Our target is the large ribosomal subunit protein uL24 from Bacillus subtilis.

Target sequence: MHVKKGDKVMVISGKDKGKQGTILAAFPKKDRVLVEGVNMVKKHSKPTQANPQGGISNQEAPIHVSNVMPLDPKTGEVTRVGYKVEDGKKVRVAKKSGQVLDK

Starting minibinder sequence: SERERKRLLKREMRRIKRRLERIAREAGAPNGFLNLSREELERVVEEIMDVMRKYDPELAGDMDPAFERLLRRPSHHISRLINLIDIVKEMA

Folding the sequences together gives this model.
Amino acid sequence: MHVKKGDKVMVISGKDKGKQGTILAAFPKKDRVLVEGVNMVKKHSKPTQANPQGGISNQEAPIHVSNVMPLDPKTGEVTRVGYKVEDGKKVRVAKKSGQVLDK
Amino acid sequence: SERERKRLLKREMRRIKRRLERIAREAGAPNGFLNLSREELERVVEEIMDVMRKYDPELAGDMDPAFERLLRRPSHHISRLINLIDIVKEMA
């Protein structure tokens, strides 16, 4: 999976295309991510005799990881993920700028 | 086995969900628009996390940030818990 929790991402397709957010959770086995402010499901309660106050609640639902791309922390632009080895460890980098993503 | 651990995890999540739904109905808030005290909320979150750690520790780690965020929400705790429980069941 090219993204992980804590990444800033942009939604590149679907109903939320163009929205930006931080990954709250990643589910590699299902290729799904939970992104703050993205794929909001509205839950609302109309006023009734039993609940006269009512209310609205928005809650995120998971989206497929193919719908997001990470943002380059240096340029703020959408980037693909490359890899390099630092200190014996494979780290993710923004492909165009070379900026490390795993900090 | 992994299949059996998934079944047990989902069974435990359904049991917790039914308890939360019952609490909400008895309080007149069947949609889960009901706050919990901080102590109650922390206890329910820890119960859910302990079940995940027991049966699927990788999923527990993946879900931890979402439950931490829920702990900081001021309202609608039962609805938010049910939403995350449903995500746990789906991702298990």

Every structure here, and every gain, loss or tie, is a computational estimate rather than a measurement.

## Step 1: R80N

We begin with R80N, and predicted affinity stays about level. In the binder's helix 4, R80 only grazes target S57, N58 and Q59. The shorter asparagine rests against Q59, while binder N83 loses its hydrogen bond to that residue. The two changes may offset each other. The starting design remains our template, the best design so far.

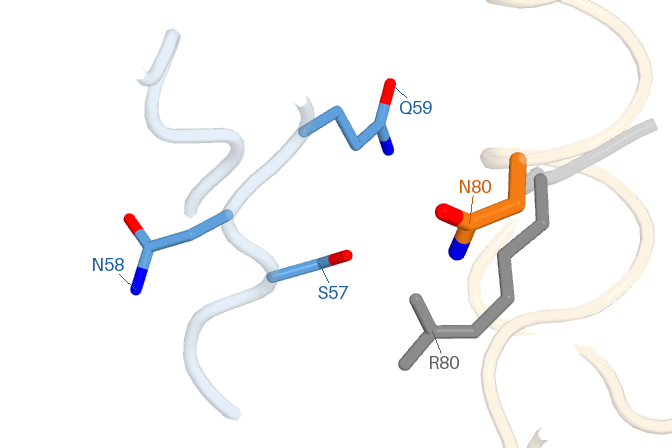
R80N is shown beside target S57, N58 and Q59, with the old side chain gray, the new one orange and target residues blue. In every panel, a dashed line is a polar contact in that particular model; the text goes by what most predictions agree on, which may be fewer bonds.

## Step 2: F33N/H76R

After F33N/H76R, the modelled interface is plausibly as stable as before. Both positions are in binder loops. F33 lies across target K43, H44, S45, G55, I56 and S57, whereas asparagine just brushes S57. At binder position 76, packing against S57 becomes a hydrogen bond. That might compensate, or the ring may matter less than its contacts suggest. We keep neither substitution.

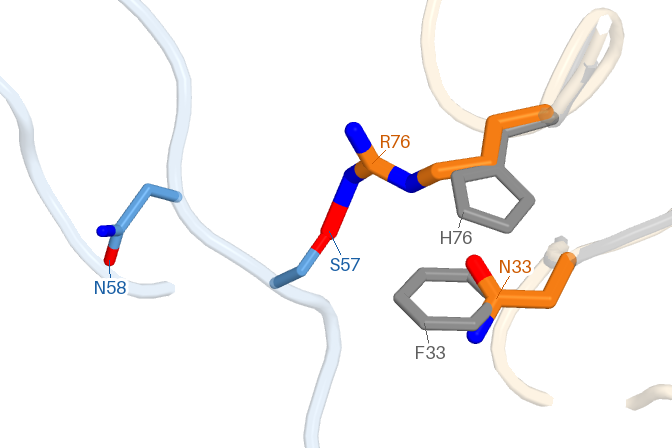
F33N/H76R appears with target S57 and N58, the old binder overlaid on the new pose.

## Step 3: R69I/M91V

Under R69I/M91V, predicted affinity drops sharply. In the template, R69 of helix 3 leans on target L24 and forms salt bridges with E36 and E60. Binder M91, in helix 4, nestles among target F27, K30, R32 and P62. Isoleucine removes the charge and valine shortens the reach, so either could be responsible. The variant cannot be placed reliably on the target, and we set it aside.

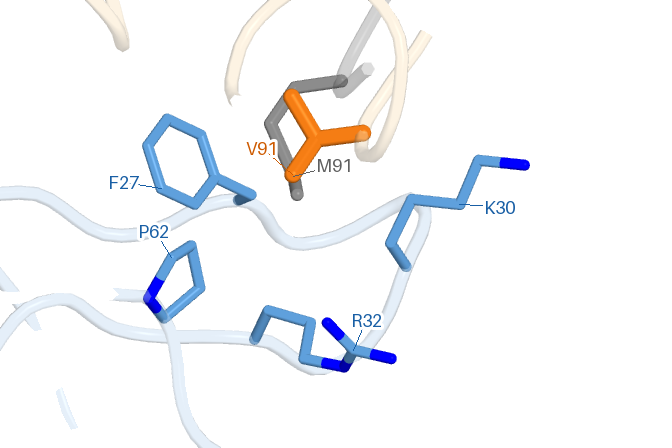
M91V is shown among target F27, K30, R32 and P62.

## Step 4: I87Y

The predicted effect of I87Y is much weaker binding. I87, in the binder's helix 4, makes hydrophobic contact with target L34 and P62. A larger ring with a polar tip probably fits poorly there, although we have no trustworthy bound structure in which to check. Isoleucine stays.

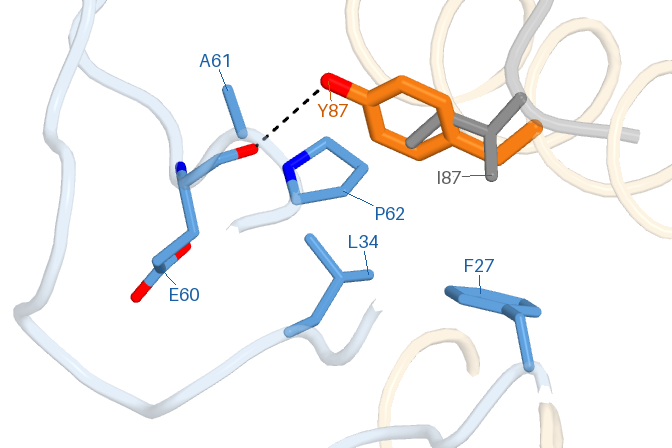
I87Y is drawn with target F27, L34, E60, A61 and P62.

## Step 5: A92R

Variant A92R gives a predicted loss of affinity. The binder's terminal alanine hardly reaches target K30, and arginine brings a positive charge close to target K29. The salt bridge from binder E90 to target R32 also disappears. Repulsion from this basic patch is a reasonable explanation, and the template is unchanged.

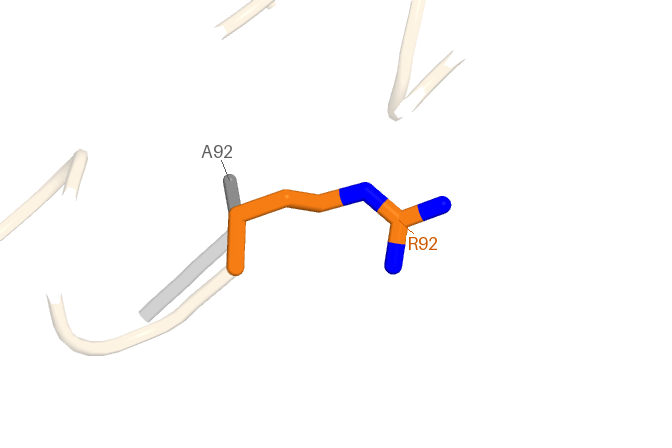
A92R is shown with no target residue near enough to draw.

## Step 6: F33H

With F33H, the modelled interface is about as stable as the template's. In this binder loop, histidine trades phenylalanine's broad packing for a hydrogen bond to the backbone of target I56. Binder R25 and P30 also gain contacts with target A50 and Q53, respectively. The loop seems able to accommodate a polar ring, but we stay with F33.

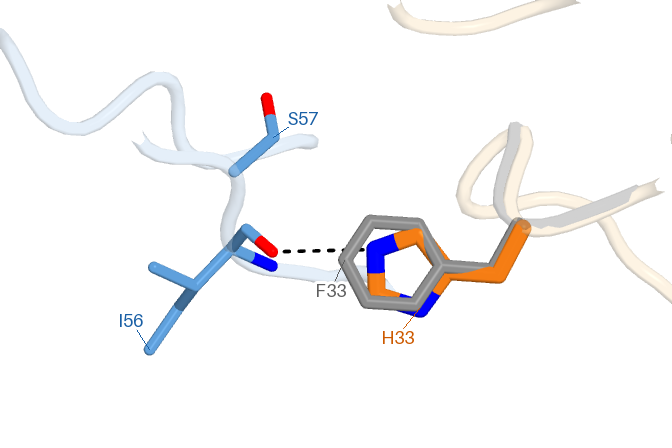
F33H appears near target I56 and S57, the old binder superimposed on the new pose.

## Step 7: N31D/F33N

Under N31D/F33N, computed affinity hardly moves. Binder N31 forms a hydrogen bond with target S45, which aspartate gives up. Along the same loop, N33 covers less surface than phenylalanine, but touches target S45 and N51 and hydrogen-bonds to N51. One polar contact may be standing in for another. Neither substitution is carried forward.

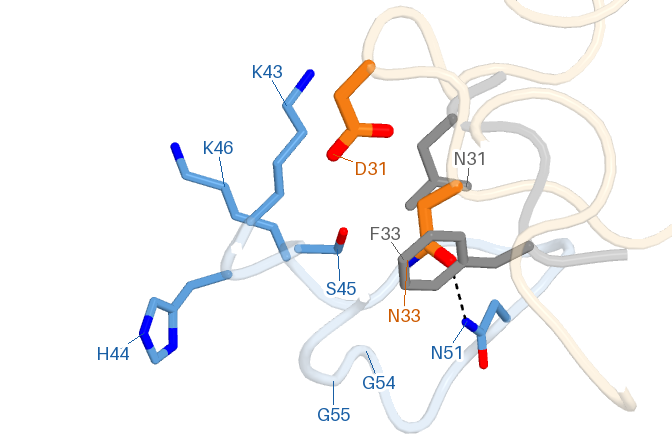
N31D/F33N is shown with target K43 through K46, N51, G54 and G55.

## Step 8: F33W

The predicted effect of F33W is weaker binding. Tryptophan retains contact with target S45, G55 and I56 and adds N51 and G54, but leaves K43, H44 and S57. Farther away, binder I87 loses target L34. Since smaller residues are tolerated at position 33, the extra bulk may be nudging the binder into a poorer fit. We keep the template.

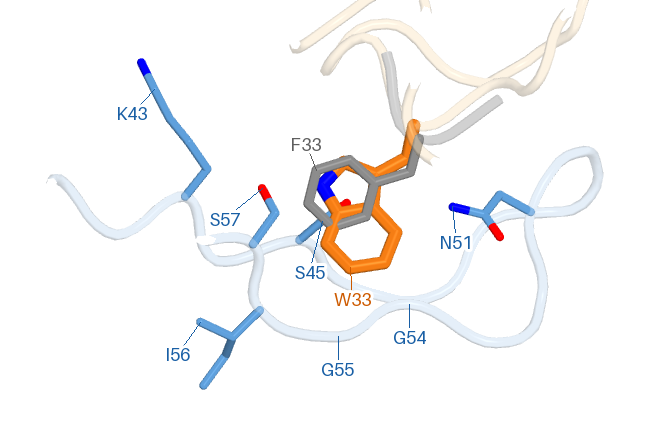
F33W is drawn beside target K43, S45, N51 and G54 through S57.

## Step 9: N83Y

Variant N83Y comes out near parity in predicted affinity. On the binder's helix 4, N83 touches and hydrogen-bonds to target Q59. Tyrosine spreads over target Q59, E60 and A61 and bonds to the E60 backbone instead. Binder R69 and I87, however, lose target L24 and L34, respectively, which may cancel any benefit. The template stands.

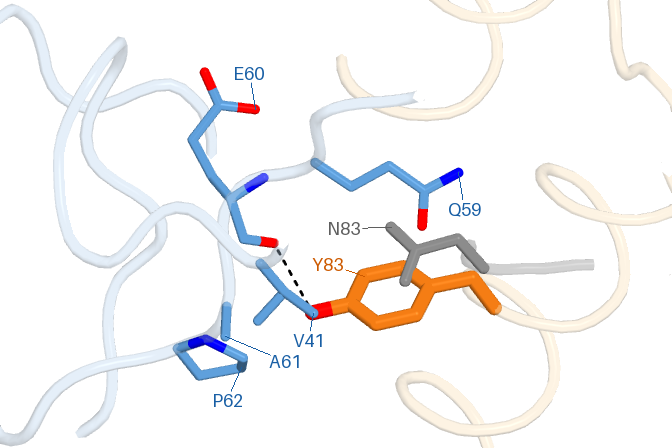
N83Y is shown with target V41 and Q59 through P62.

## Step 10: P65M

After P65M, the interface is predicted to be far more stable. P65, in the binder's helix 3, scarcely meets target K5 and L24, while methionine settles against K5, G6 and L24. Binder D64 and R73 gain salt bridges to target K5 and E36, respectively, although binder R69 loses its bridge to target E60.

A long, flexible, nonpolar side chain probably fills space that proline cannot reach. Replacing proline also supplies a backbone NH, which may steady the helix. P65M becomes part of the template.

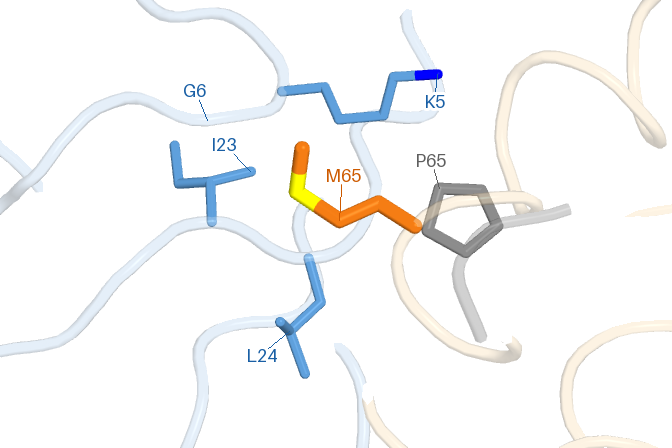
P65M appears with target K5, G6, I23 and L24.

## Step 11: N83H

Under N83H, predicted affinity moves upward. In the new template, N83 touches target Q59 and hydrogen-bonds to K43 and the backbone of E60. Histidine keeps the Q59 and E60 contacts and drops the K43 bond, so its own contacts do not explain the gain. The benefit may be indirect, as binder F33 picks up packing against target K43, S45 and G55. We carry N83H forward.

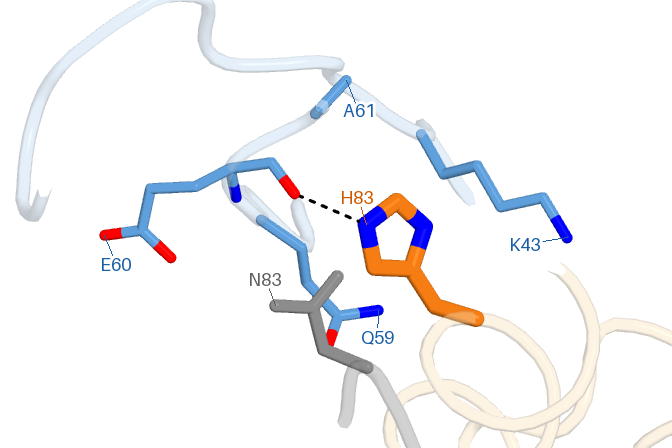
N83H is shown beside target K43, Q59, E60 and A61.

## Step 12: A29K/F33N

A29K/F33N is expected to leave binding neither stronger nor weaker. A29, in a binder loop, only skims target A50, and lysine finds no lasting partner. Binder N33 gives up the ring's packing and keeps just a glancing contact with target I56. Again, the aromatic contacts appear dispensable. We adopt neither substitution.

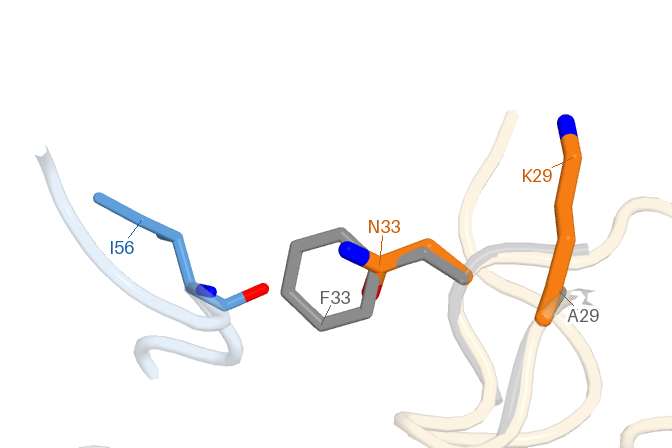
A29K/F33N is drawn with target I56, the old binder aligned to the new pose.

## Step 13: S79Q/R80K

Variant S79Q/R80K brings a slight predicted gain in affinity. In the binder's helix 4, serine only just reaches the target, whereas the longer glutamine lies against target K43 and hydrogen-bonds to S57. Binder K80 touches target Q59, as arginine does. The binder's loop also gains hydrogen bonds, from N31 to target S45 and from the F33 backbone to target N51. Glutamine's reach could explain the gain, but we cannot separate the two substitutions. Both enter the template.

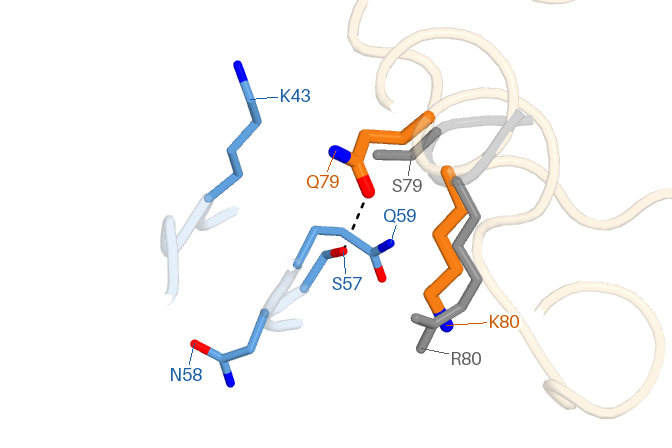
S79Q/R80K is shown with target K43, S57, N58 and Q59.

## Step 14: R69Y/H83N

The modelled interface after R69Y/H83N is plausibly less stable. Binder Y69 contacts target L24, E36 and E60 and hydrogen-bonds to E60, but a neutral ring cannot replace arginine's salt bridges. Binder N83 keeps histidine's contacts, yet reverses the favorable substitution of step 11. Both changes may contribute, so R69 and H83 stay.

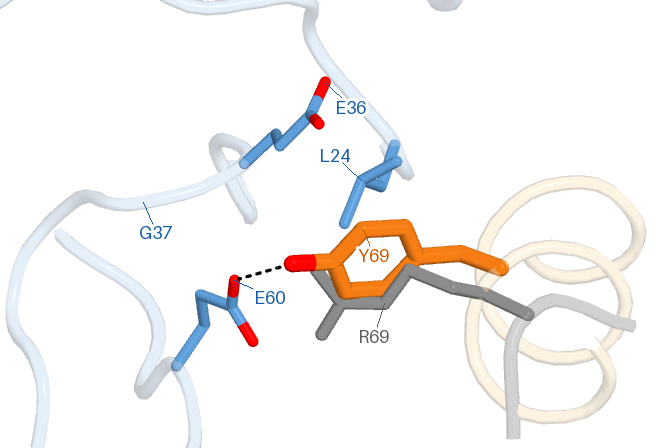
R69Y appears among target L24, E36, G37 and E60.

## Step 15: F33S/Q79L

Under F33S/Q79L, modelled affinity is essentially unchanged. Binder S33 makes no consistent contact. Binder L79 loses glutamine's hydrogen bond to target S57, but covers K43, H44, G55, I56 and S57, much of the surface that F33 vacates. Packing from helix 4 may therefore replace packing from the loop. We retain the template.

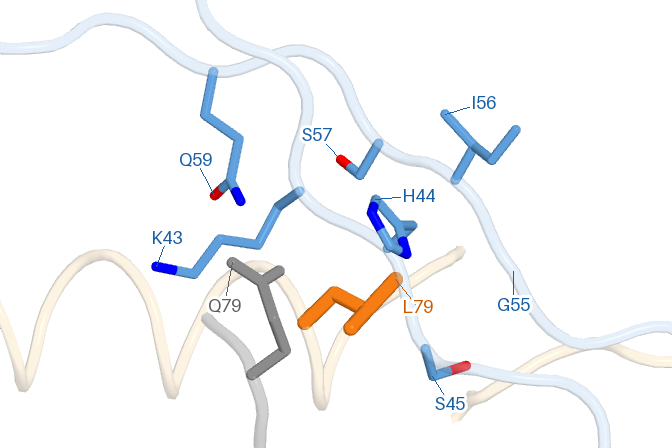
Q79L is drawn with target K43 through S45, G55 through S57, and Q59.

## The final design and what the target wants

The best design of the series is the template from step 13. It carries P65M/S79Q/R80K/N83H, has a confidently modelled interface, and is predicted to bind far better than the start.

Final sequence: SERERKRLLKREMRRIKRRLERIAREAGAPNGFLNLSREELERVVEEIMDVMRKYDPELAGDMDMAFERLLRRPSHHIQKLIHLIDIVKEMA

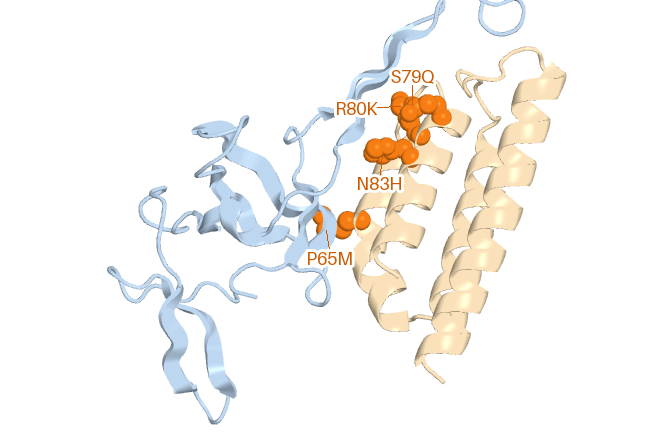
The whole final complex is shown with the target pale blue, the binder pale orange and side chains that differ from the start as orange spheres.

So what do the predictions favor? On the binder's helix 3, they favor methionine over proline at 65, beside target K5, which gives the largest gain we see. Binder L59, D62 and M63 gather around target F27. A positive side chain at 69 appears to suit target E36 and E60, although R69 is never changed alone.

On helix 4, they favor histidine at 83, beside target Q59 and E60, and, slightly, the Q79/K80 pair. Aliphatic I87 and flexible M91 cover the target's hydrophobic patch of F27, L34 and P62. Acidic binder residues meet the target's positive charges: E2 and E58 pair with K29, D64 with K5, and E90 with R32.

Binder position 33 accepts smaller polar residues in the combinations tried, despite phenylalanine's broad contacts. The predictions argue against tryptophan there, tyrosine at 87, the R69I/M91V and R69Y/H83N pairs, and arginine at 92, next to the target's lysines.